# Designing a minibinder for a MarR-family transcriptional regulator

The target is a MarR-family transcriptional regulator protein from the Terrabacteria group.

Target sequence: MDLFDQQKDIFGKVFLLANKLQIIGDAHLKEHDITIKQWFLITVISHFDDSPMITEVASMMGSSRQNVKQLANKLQDRGFVTIEKDRQDSRILRLKLTTKNEVFWSETAEKDRDFILTLFKGLSIDEITHMYSGINKVLEQIDYIEKN

Starting binder sequence: GEEERERRREHRRLTRALKRARTRYHGQVSAILDELAENGAGDPAAEAEAMRRMKEAARRYKRRAKELIAELEEVEQ

The two are predicted to dock like this:
Amino acid sequence: MDLFDQQKDIFGKVFLLANKLQIIGDAHLKEHDITIKQWFLITVISHFDDSPMITEVASMMGSSRQNVKQLANKLQDRGFVTIEKDRQDSRILRLKLTTKNEVFWSETAEKDRDFILTLFKGLSIDEITHMYSGINKVLEQIDYIEKN
Amino acid sequence: GEEERERRREHRRLTRALKRARTRYHGQVSAILDELAENGAGDPAAEAEAMRRMKEAARRYKRRAKELIAELEEVEQ
């Protein structure tokens, strides 16, 4: 398989991976009544030092503001996230992780770690490193394309 | 007033401590896995030891989180 054929195959495989990861991720999280997309939202919020704006979270997730708000509402109903108005501009909504979310993470830390480790068990360190670098570079190129 | 500001400040301090505990746990797991990759990849004994160390790191994190959550509950009353 030549390089261009590999590039085309990788392109298609990313969609397949996303679909399969959603299925197994939802199954992994089912006992906690959380979907993999909700888990991803929590994870993205946690990368910020402070309560991020919904727009910042949407950008980081590669998702629409509306979709992020729908996920956040579900998580707020469950007590994992609060949606708050910005103190200086009430049109801006911010997301904050709750204490219940921190309890959840502390209780599931080993299971979540093991899920990730199992997913990548068949890869060498070099394969993981190159996959990490390659994915980040493609994401940077996509950002460039979006700006023209 | 003053009591509410003090309560908010303490709540923030405890919340940050929880986040630091989680970050410390992740750093410990990462360091253990890096060491395994350099010195013991494919060695069942090294893999078992890494798993034991990660389990102990998780225990410390869970214990610390439980302490901080109890303090947060006191502040939130």

Every structure and binding outcome here comes from computation, not measurement.

## Step 1: leucine in place of Ile69

What does leucine in place of the binder's Ile69 do to binding?

Prediction: Negative.

Ile69, on the binder's second helix, rests against the target's Thr99 and Val103. With leucine, the complex can no longer be modelled with confidence. The two side chains are the same size but branch at different points, so shape may matter here. The starting design remains the baseline, the best design so far.

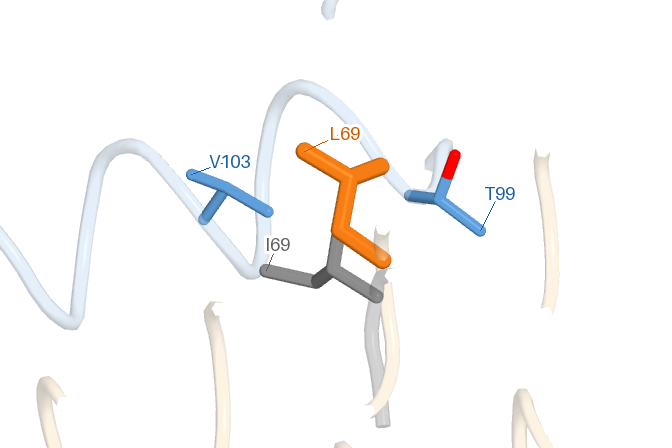
Leucine (orange) in place of the binder's Ile69 (gray), with the target's Thr99 and Val103 (blue). Here and below, any dashes link polar atoms that lie close in one sampled model; the text counts only contacts that most of the models share.

## Step 2: tryptophan in place of His26

Keep, cut or indifferent: what's the call on tryptophan in place of the binder's His26?

Prediction: Keep; binding improves greatly.

His26, on the first helix, has no lasting contact with the target. Tryptophan reaches the target's Ala109, Asp112 and Arg113, probably because its broad ring can cover both a small alanine and the carbon stems of charged side chains. Elsewhere, the binder's Lys19 gains a hydrogen bond to the backbone of target Ser46 and a salt bridge with target Asp49. Trp26 joins the baseline.

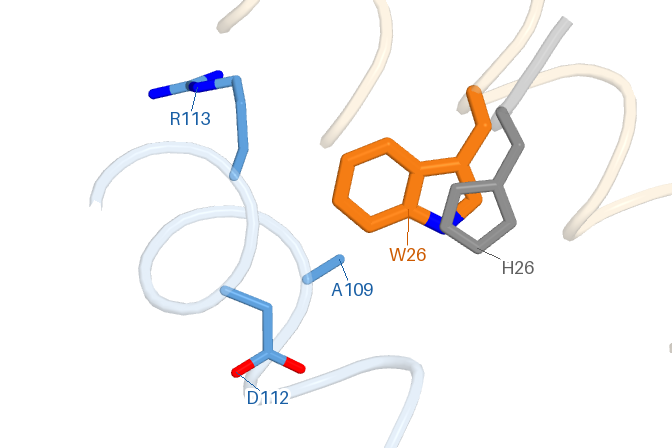
Tryptophan in place of His26, with the target's Ala109, Asp112 and Arg113.

## Step 3: valine in place of Trp26

How does valine in place of the binder's Trp26 change affinity?

Prediction: It probably lowers it.

Valine holds none of the ring's contacts, and the binder shifts position. Its His11 and Thr15 now meet the target's Thr99, while its Lys19 lets go of target Ser46 and Asp49. Since valine is also hydrophobic, the site seems to need reach and surface area too. Trp26 stays.

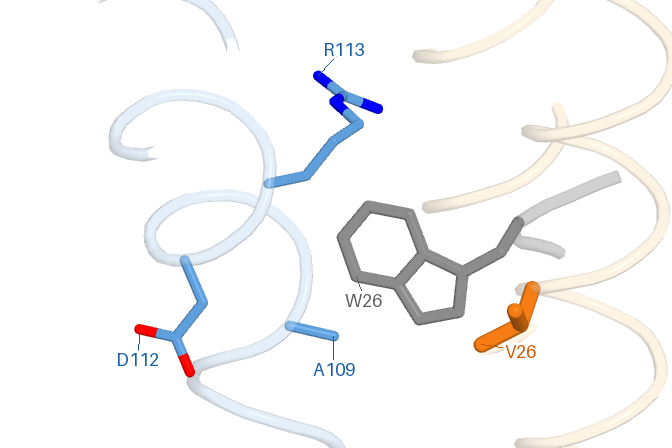
Valine in place of Trp26, with the target's Ala109, Asp112 and Arg113.

## Step 4: tryptophan in place of Arg22

What would you anticipate from tryptophan in place of the binder's Arg22?

Prediction: A steep decline in binding.

From the first helix, Arg22 forms a salt bridge with the target's Glu102 and lies against its Trp105. The variant yields no trustworthy model of the complex. A rigid, neutral ring cannot make that salt bridge, and it may also be hard to accommodate. Arg22 stays.

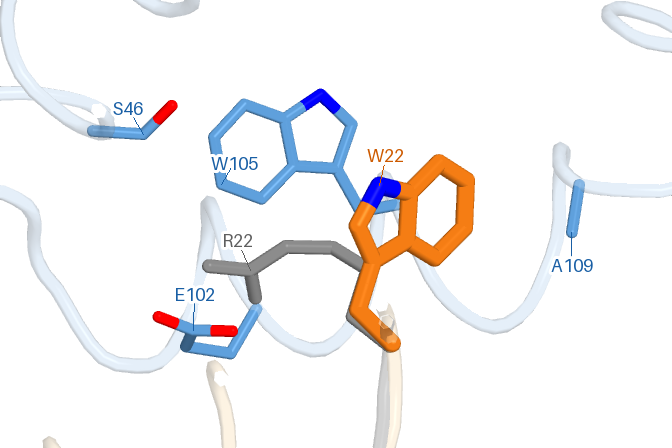
Tryptophan in place of Arg22, laid onto the earlier design's pose, with the target's Ser46, Glu102, Trp105 and Ala109.

## Step 5: tyrosine in place of Ile69

What's the effect on binding of tyrosine in place of the binder's Ile69?

Prediction: Strongly negative.

In the current baseline, Ile69 sits against the target's Thr99, Glu102 and Val103. With tyrosine, the binder's placement becomes uncertain. Given that leucine also fares poorly, the likely explanation is a snug site that suits isoleucine's particular shape. The baseline is unchanged.

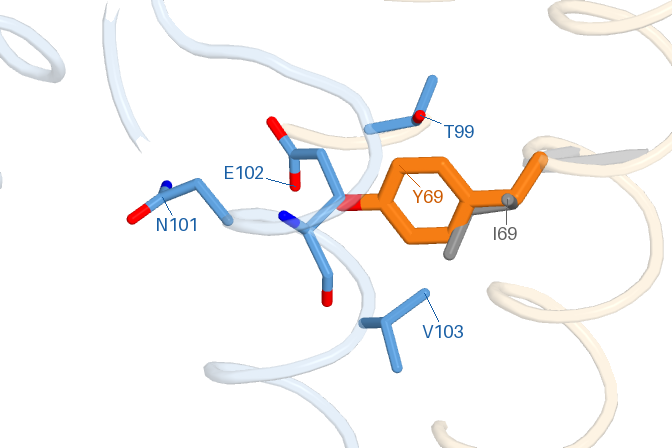
Tyrosine in place of Ile69, laid onto the earlier design's pose, with the target's Thr99, Asn101, Glu102 and Val103.

## Step 6: tyrosine in place of Leu18

Is tyrosine in place of the binder's Leu18 one to keep, cut or shrug at?

Prediction: Cut; binding worsens sharply.

Leu18, on the first helix, touches the target's Glu102, the partner of binder Arg22. Tyrosine leaves the modelling without a reliable arrangement of the two proteins. Its ring may need more room than this spot offers. The replacement is dropped.

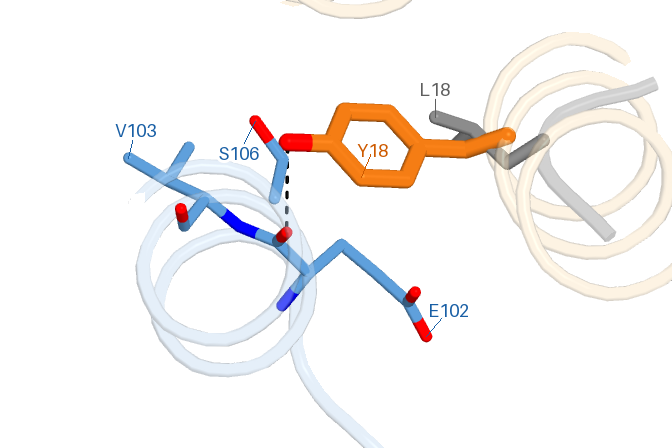
Tyrosine in place of Leu18, with the target's Glu102, Val103 and Ser106.

## Step 7: leucine in place of Glu73

What happens to affinity with leucine in place of the binder's Glu73?

Prediction: It probably rises.

Both side chains lean on the target's Thr99 from near the end of the second helix. Leucine plausibly suits threonine's methyl group better, and avoids holding a charge against it. The binder's Tyr25 and Glu76 also gain hydrogen bonds to target Arg113 and Thr99, respectively, although its Trp26 loses touch with target Ala109 and Asp112. Leu73 is carried forward.

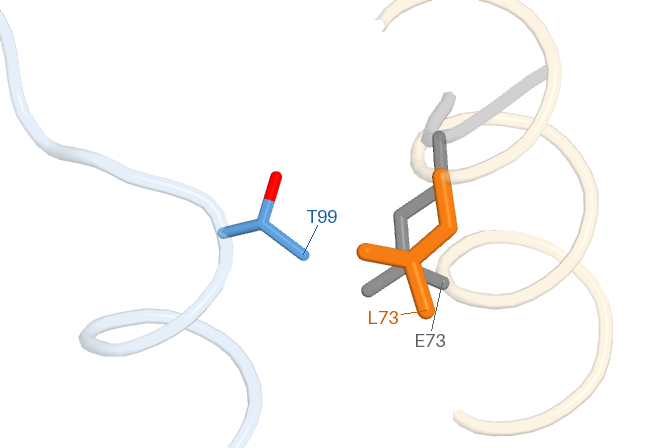
Leucine in place of Glu73, with the target's Thr99.

## Step 8: alanine in place of Glu6

If you tried alanine in place of the binder's Glu6, what would you expect for binding?

Prediction: Essentially no change.

Position 6 lies early in the first helix, and neither side chain engages the target. There is apparently little to gain or lose, and the baseline keeps Glu6.

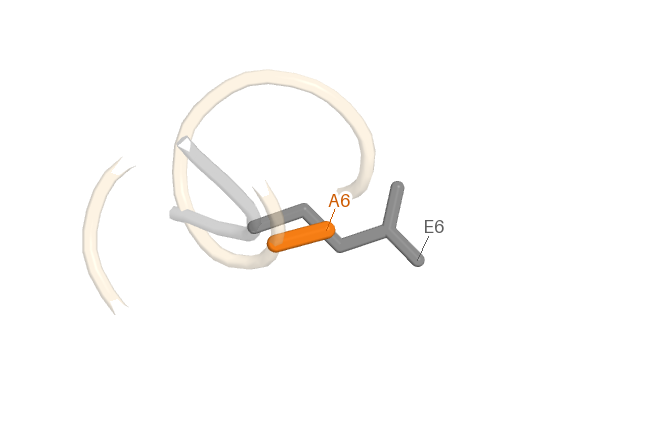
Alanine in place of Glu6, with no target residue near enough to draw.

## Step 9: lysine in place of Thr23

How does lysine in place of the binder's Thr23 affect binding?

Prediction: Neutral.

Thr23 is next to Arg22 in the first helix but has no consistent partner on the target. Lysine finds none either, despite its length and charge. Thr23 stays.

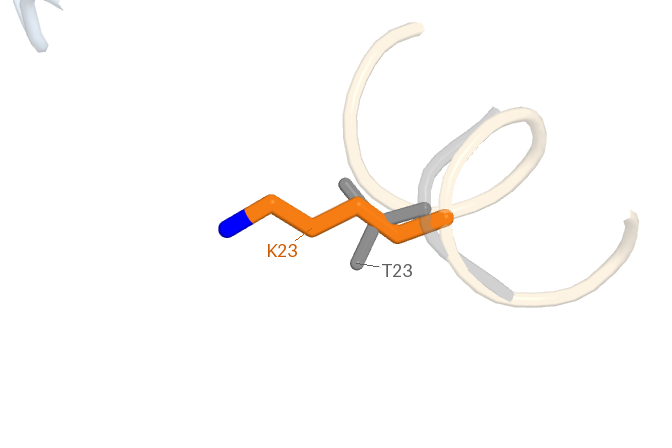
Lysine in place of Thr23, with no target residue close enough to show.

## Step 10: glycine in place of Leu73

What's the call on glycine in place of the binder's Leu73: keep, cut or indifferent?

Prediction: Cut; binding worsens.

Removing the side chain removes its contact with the target's Thr99, and glycine may loosen the helix as well. The binder's Ile69 slips off target Glu102, and its Lys19 loses the hydrogen bond to target Ser46, though Trp26 recovers target Ala109. This supports the idea that leucine contributes useful nonpolar surface. Leu73 stays.

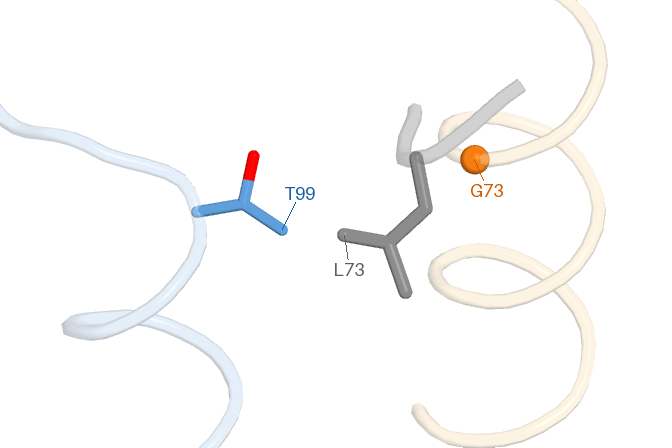
Glycine in place of Leu73, with the target's Thr99.

## Step 11: glutamate in place of Lys19

How does glutamate in place of the binder's Lys19 change affinity?

Prediction: It probably lowers it a great deal.

Lys19, on the first helix, hydrogen-bonds to the backbone of the target's Ser46 and Phe48 and forms a salt bridge with its Asp49. With glutamate, no dependable model of the complex emerges. A carboxylate cannot donate those hydrogen bonds and would be expected to repel Asp49. Lys19 stays.

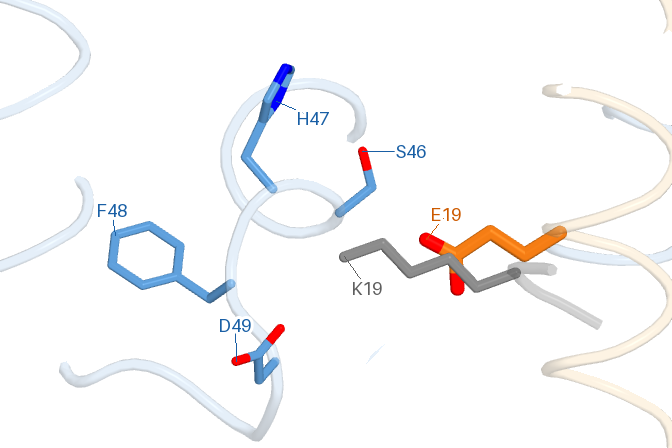
Glutamate in place of Lys19, with the target's Ser46, His47, Phe48 and Asp49.

## Step 12: histidine in place of Lys19

What outcome would you anticipate from histidine in place of the binder's Lys19?

Prediction: A large decline in binding.

Histidine only grazes the target's Ser46, with none of lysine's hydrogen bonds or its salt bridge. It is shorter and mostly uncharged, so avoiding a negative charge appears insufficient. Both replacements here point to a need for a long, positive hydrogen-bond donor. The baseline holds.

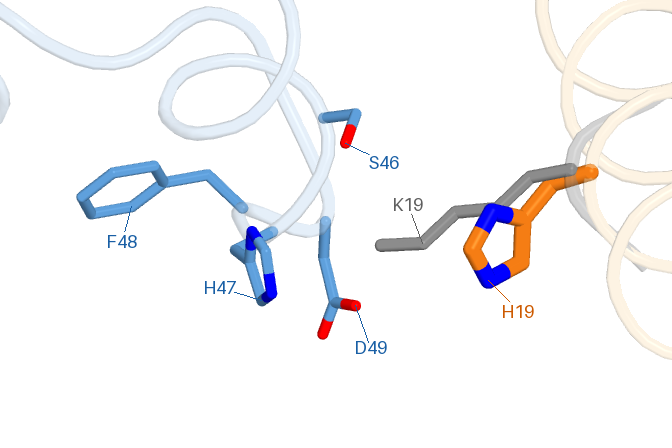
Histidine in place of Lys19, with the target's Ser46, His47, Phe48 and Asp49.

## Step 13: alanine in place of Leu18

What's the effect on binding of alanine in place of the binder's Leu18?

Prediction: Positive.

Alanine still touches the target's Glu102. The binder's Trp26 regains target Ala109 and Asp112, and its Ile69 regains target Thr99, while Lys19 gives up the salt bridge with target Asp49. Read alongside the tyrosine result, this suggests a tight spot where less bulk lets the helices settle better. Ala18 enters the baseline.

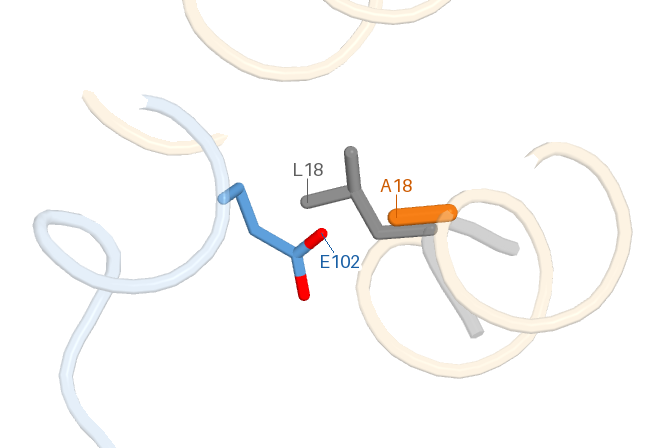
Alanine in place of Leu18, with the target's Glu102.

## Step 14: glutamate in place of Arg8

Would you keep, cut or be indifferent to glutamate in place of the binder's Arg8?

Prediction: Indifferent; binding is flat.

Arg8, early in the first helix, sits near the target's Arg87, another positive charge. Glutamate turns that pairing into a salt bridge. The contacts don't explain why this brings no benefit, though water may screen charges on this target loop. Arg8 stays.

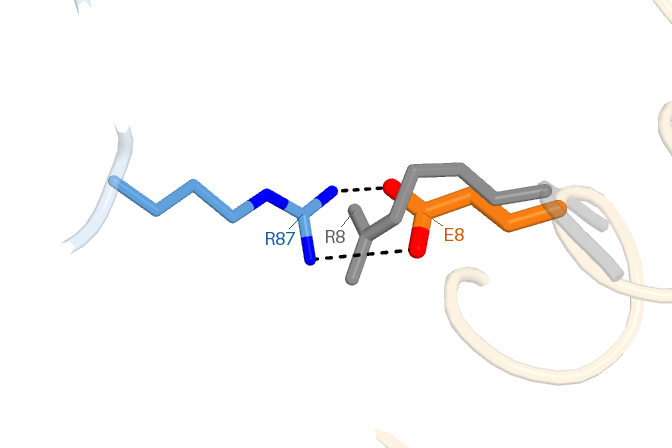
Glutamate in place of Arg8, with the target's Arg87.

## Step 15: leucine in place of Ile69

On the current baseline, how does leucine in place of the binder's Ile69 change affinity?

Prediction: It probably lowers it substantially.

Leucine keeps the target's Thr99 and Val103 but loses its Glu102. The binder's Leu73 and Glu76 also come away from target Thr99. New contacts, from binder Lys19 to target Asp49 and binder Lys62 to target Ser106, do not compensate. Isoleucine's branching may be what seats this end of the helix, and Ile69 stays.

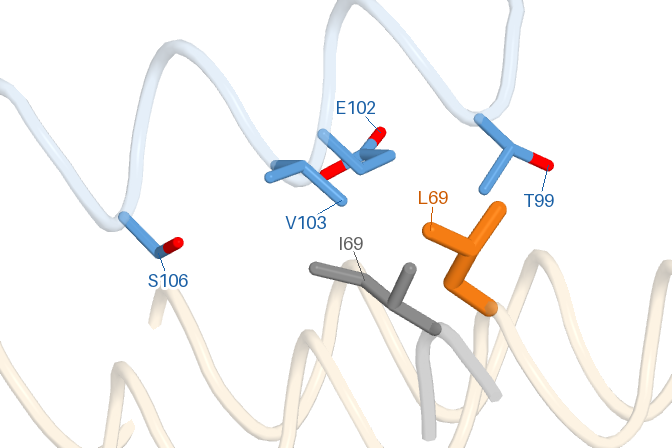
Leucine in place of Ile69, with the target's Thr99, Glu102, Val103 and Ser106.

## Step 16: histidine in place of Arg22

If you tried histidine in place of the binder's Arg22, how would you expect binding to respond?

Prediction: A decline.

Histidine still meets the target's Trp105, but the salt bridge with its Glu102 is gone. Binder Lys19 gains a hydrogen bond to the backbone of target Phe48, while binder Trp26 loses target Ala109. Neither ring tried at position 22 offers arginine's full charge, which likely contributes to both results. Arg22 stays.

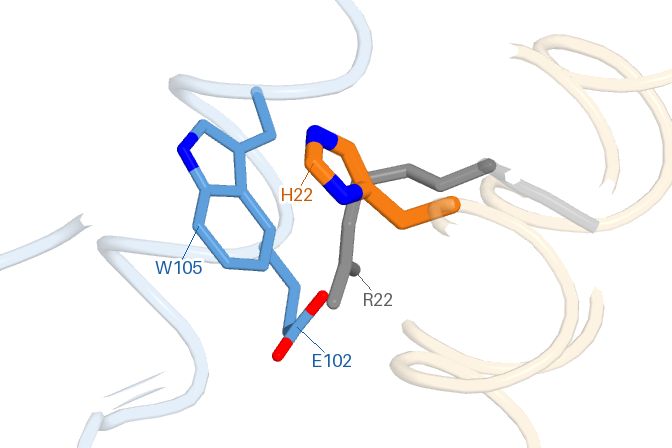
Histidine in place of Arg22, with the target's Glu102 and Trp105.

## Step 17: alanine in place of Met51

What does alanine in place of the binder's Met51 do to binding?

Prediction: Neutral.

Met51, on the second helix, only brushes the target's Arg113, and alanine falls short of it. So faint a contact seems to contribute little. The baseline keeps Met51.

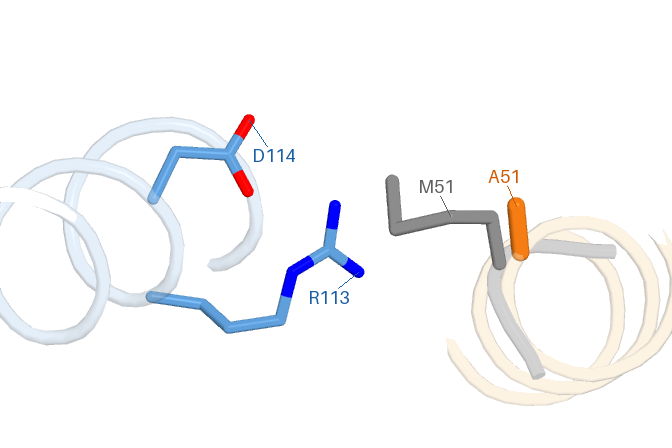
Alanine in place of Met51, with the target's Arg113 and Asp114.

## Step 18: tyrosine in place of Leu72

Keep, cut or indifferent on tyrosine in place of the binder's Leu72?

Prediction: Cut; binding worsens greatly.

Tyrosine touches the target's Thr99, as leucine does, but its second-helix neighbours Leu73 and Glu76 lose their hold on that residue. The larger ring may push them away. The binder's Arg8, Lys19 and Lys62 pick up target Arg87, Asp49 and Ser106, respectively, without making up the loss. Leu72 stays.

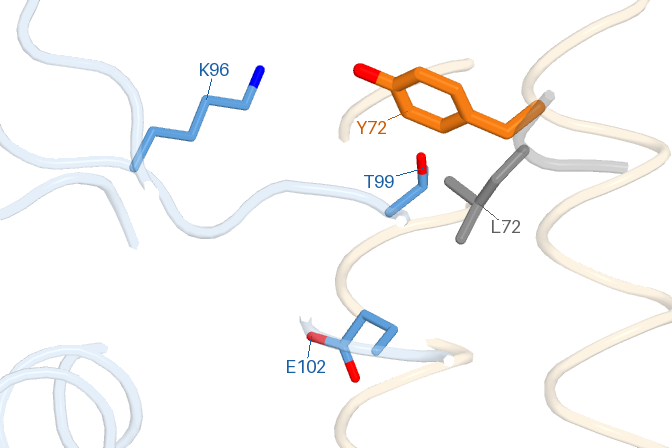
Tyrosine in place of Leu72, with the target's Lys96, Thr99 and Glu102.

## The final design

The best design is the baseline from step 13, with tryptophan in place of His26, leucine in place of Glu73 and alanine in place of Leu18. Its interface is modelled with confidence, and it is predicted to bind far better than the starting design.

Final binder sequence: GEEERERRREHRRLTRAAKRARTRYWGQVSAILDELAENGAGDPAAEAEAMRRMKEAARRYKRRAKELIAELLEVEQ

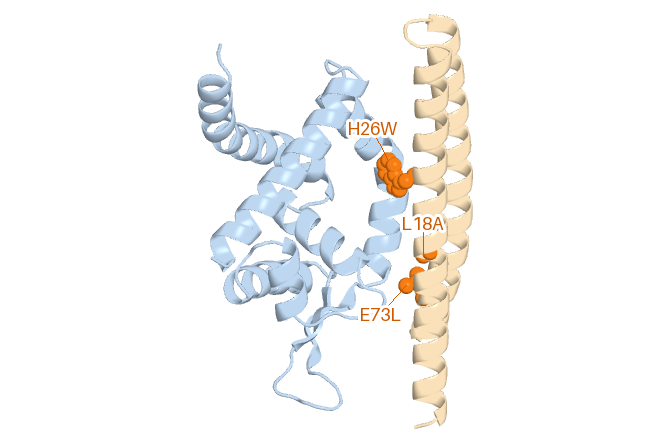
The whole final complex, with the target pale blue, the binder pale orange and the side chains that differ from the start as orange spheres.

## What this target wants from a binder

On the binder's first helix, the predictions favor a large aromatic side chain at 26, covering the target's Ala109, Asp112 and Arg113, and a small one at 18, beside target Glu102. They also favor long, positive side chains at 19 and 22. Lys19 bonds to the backbone of target Ser46, with its salt bridge to Asp49 apparently dispensable, and Arg22 engages target Glu102 and Trp105.

On the second helix, they favor aliphatic side chains around the target's Thr99: isoleucine specifically at 69, and leucine at 72 and 73. The binder's Tyr25, Val29, Leu33, Met54, Ala58, Tyr61, Lys62 and Glu76 also contact the target, but their preferences are untested.

The predictions argue against tyrosine at binder positions 18, 69 and 72, leucine at 69, valine at 26, glycine at 73, and giving up the positive charge at 19 or 22. The replacements tried at 6, 8, 23 and 51 make little computed difference, even the one that adds a salt bridge.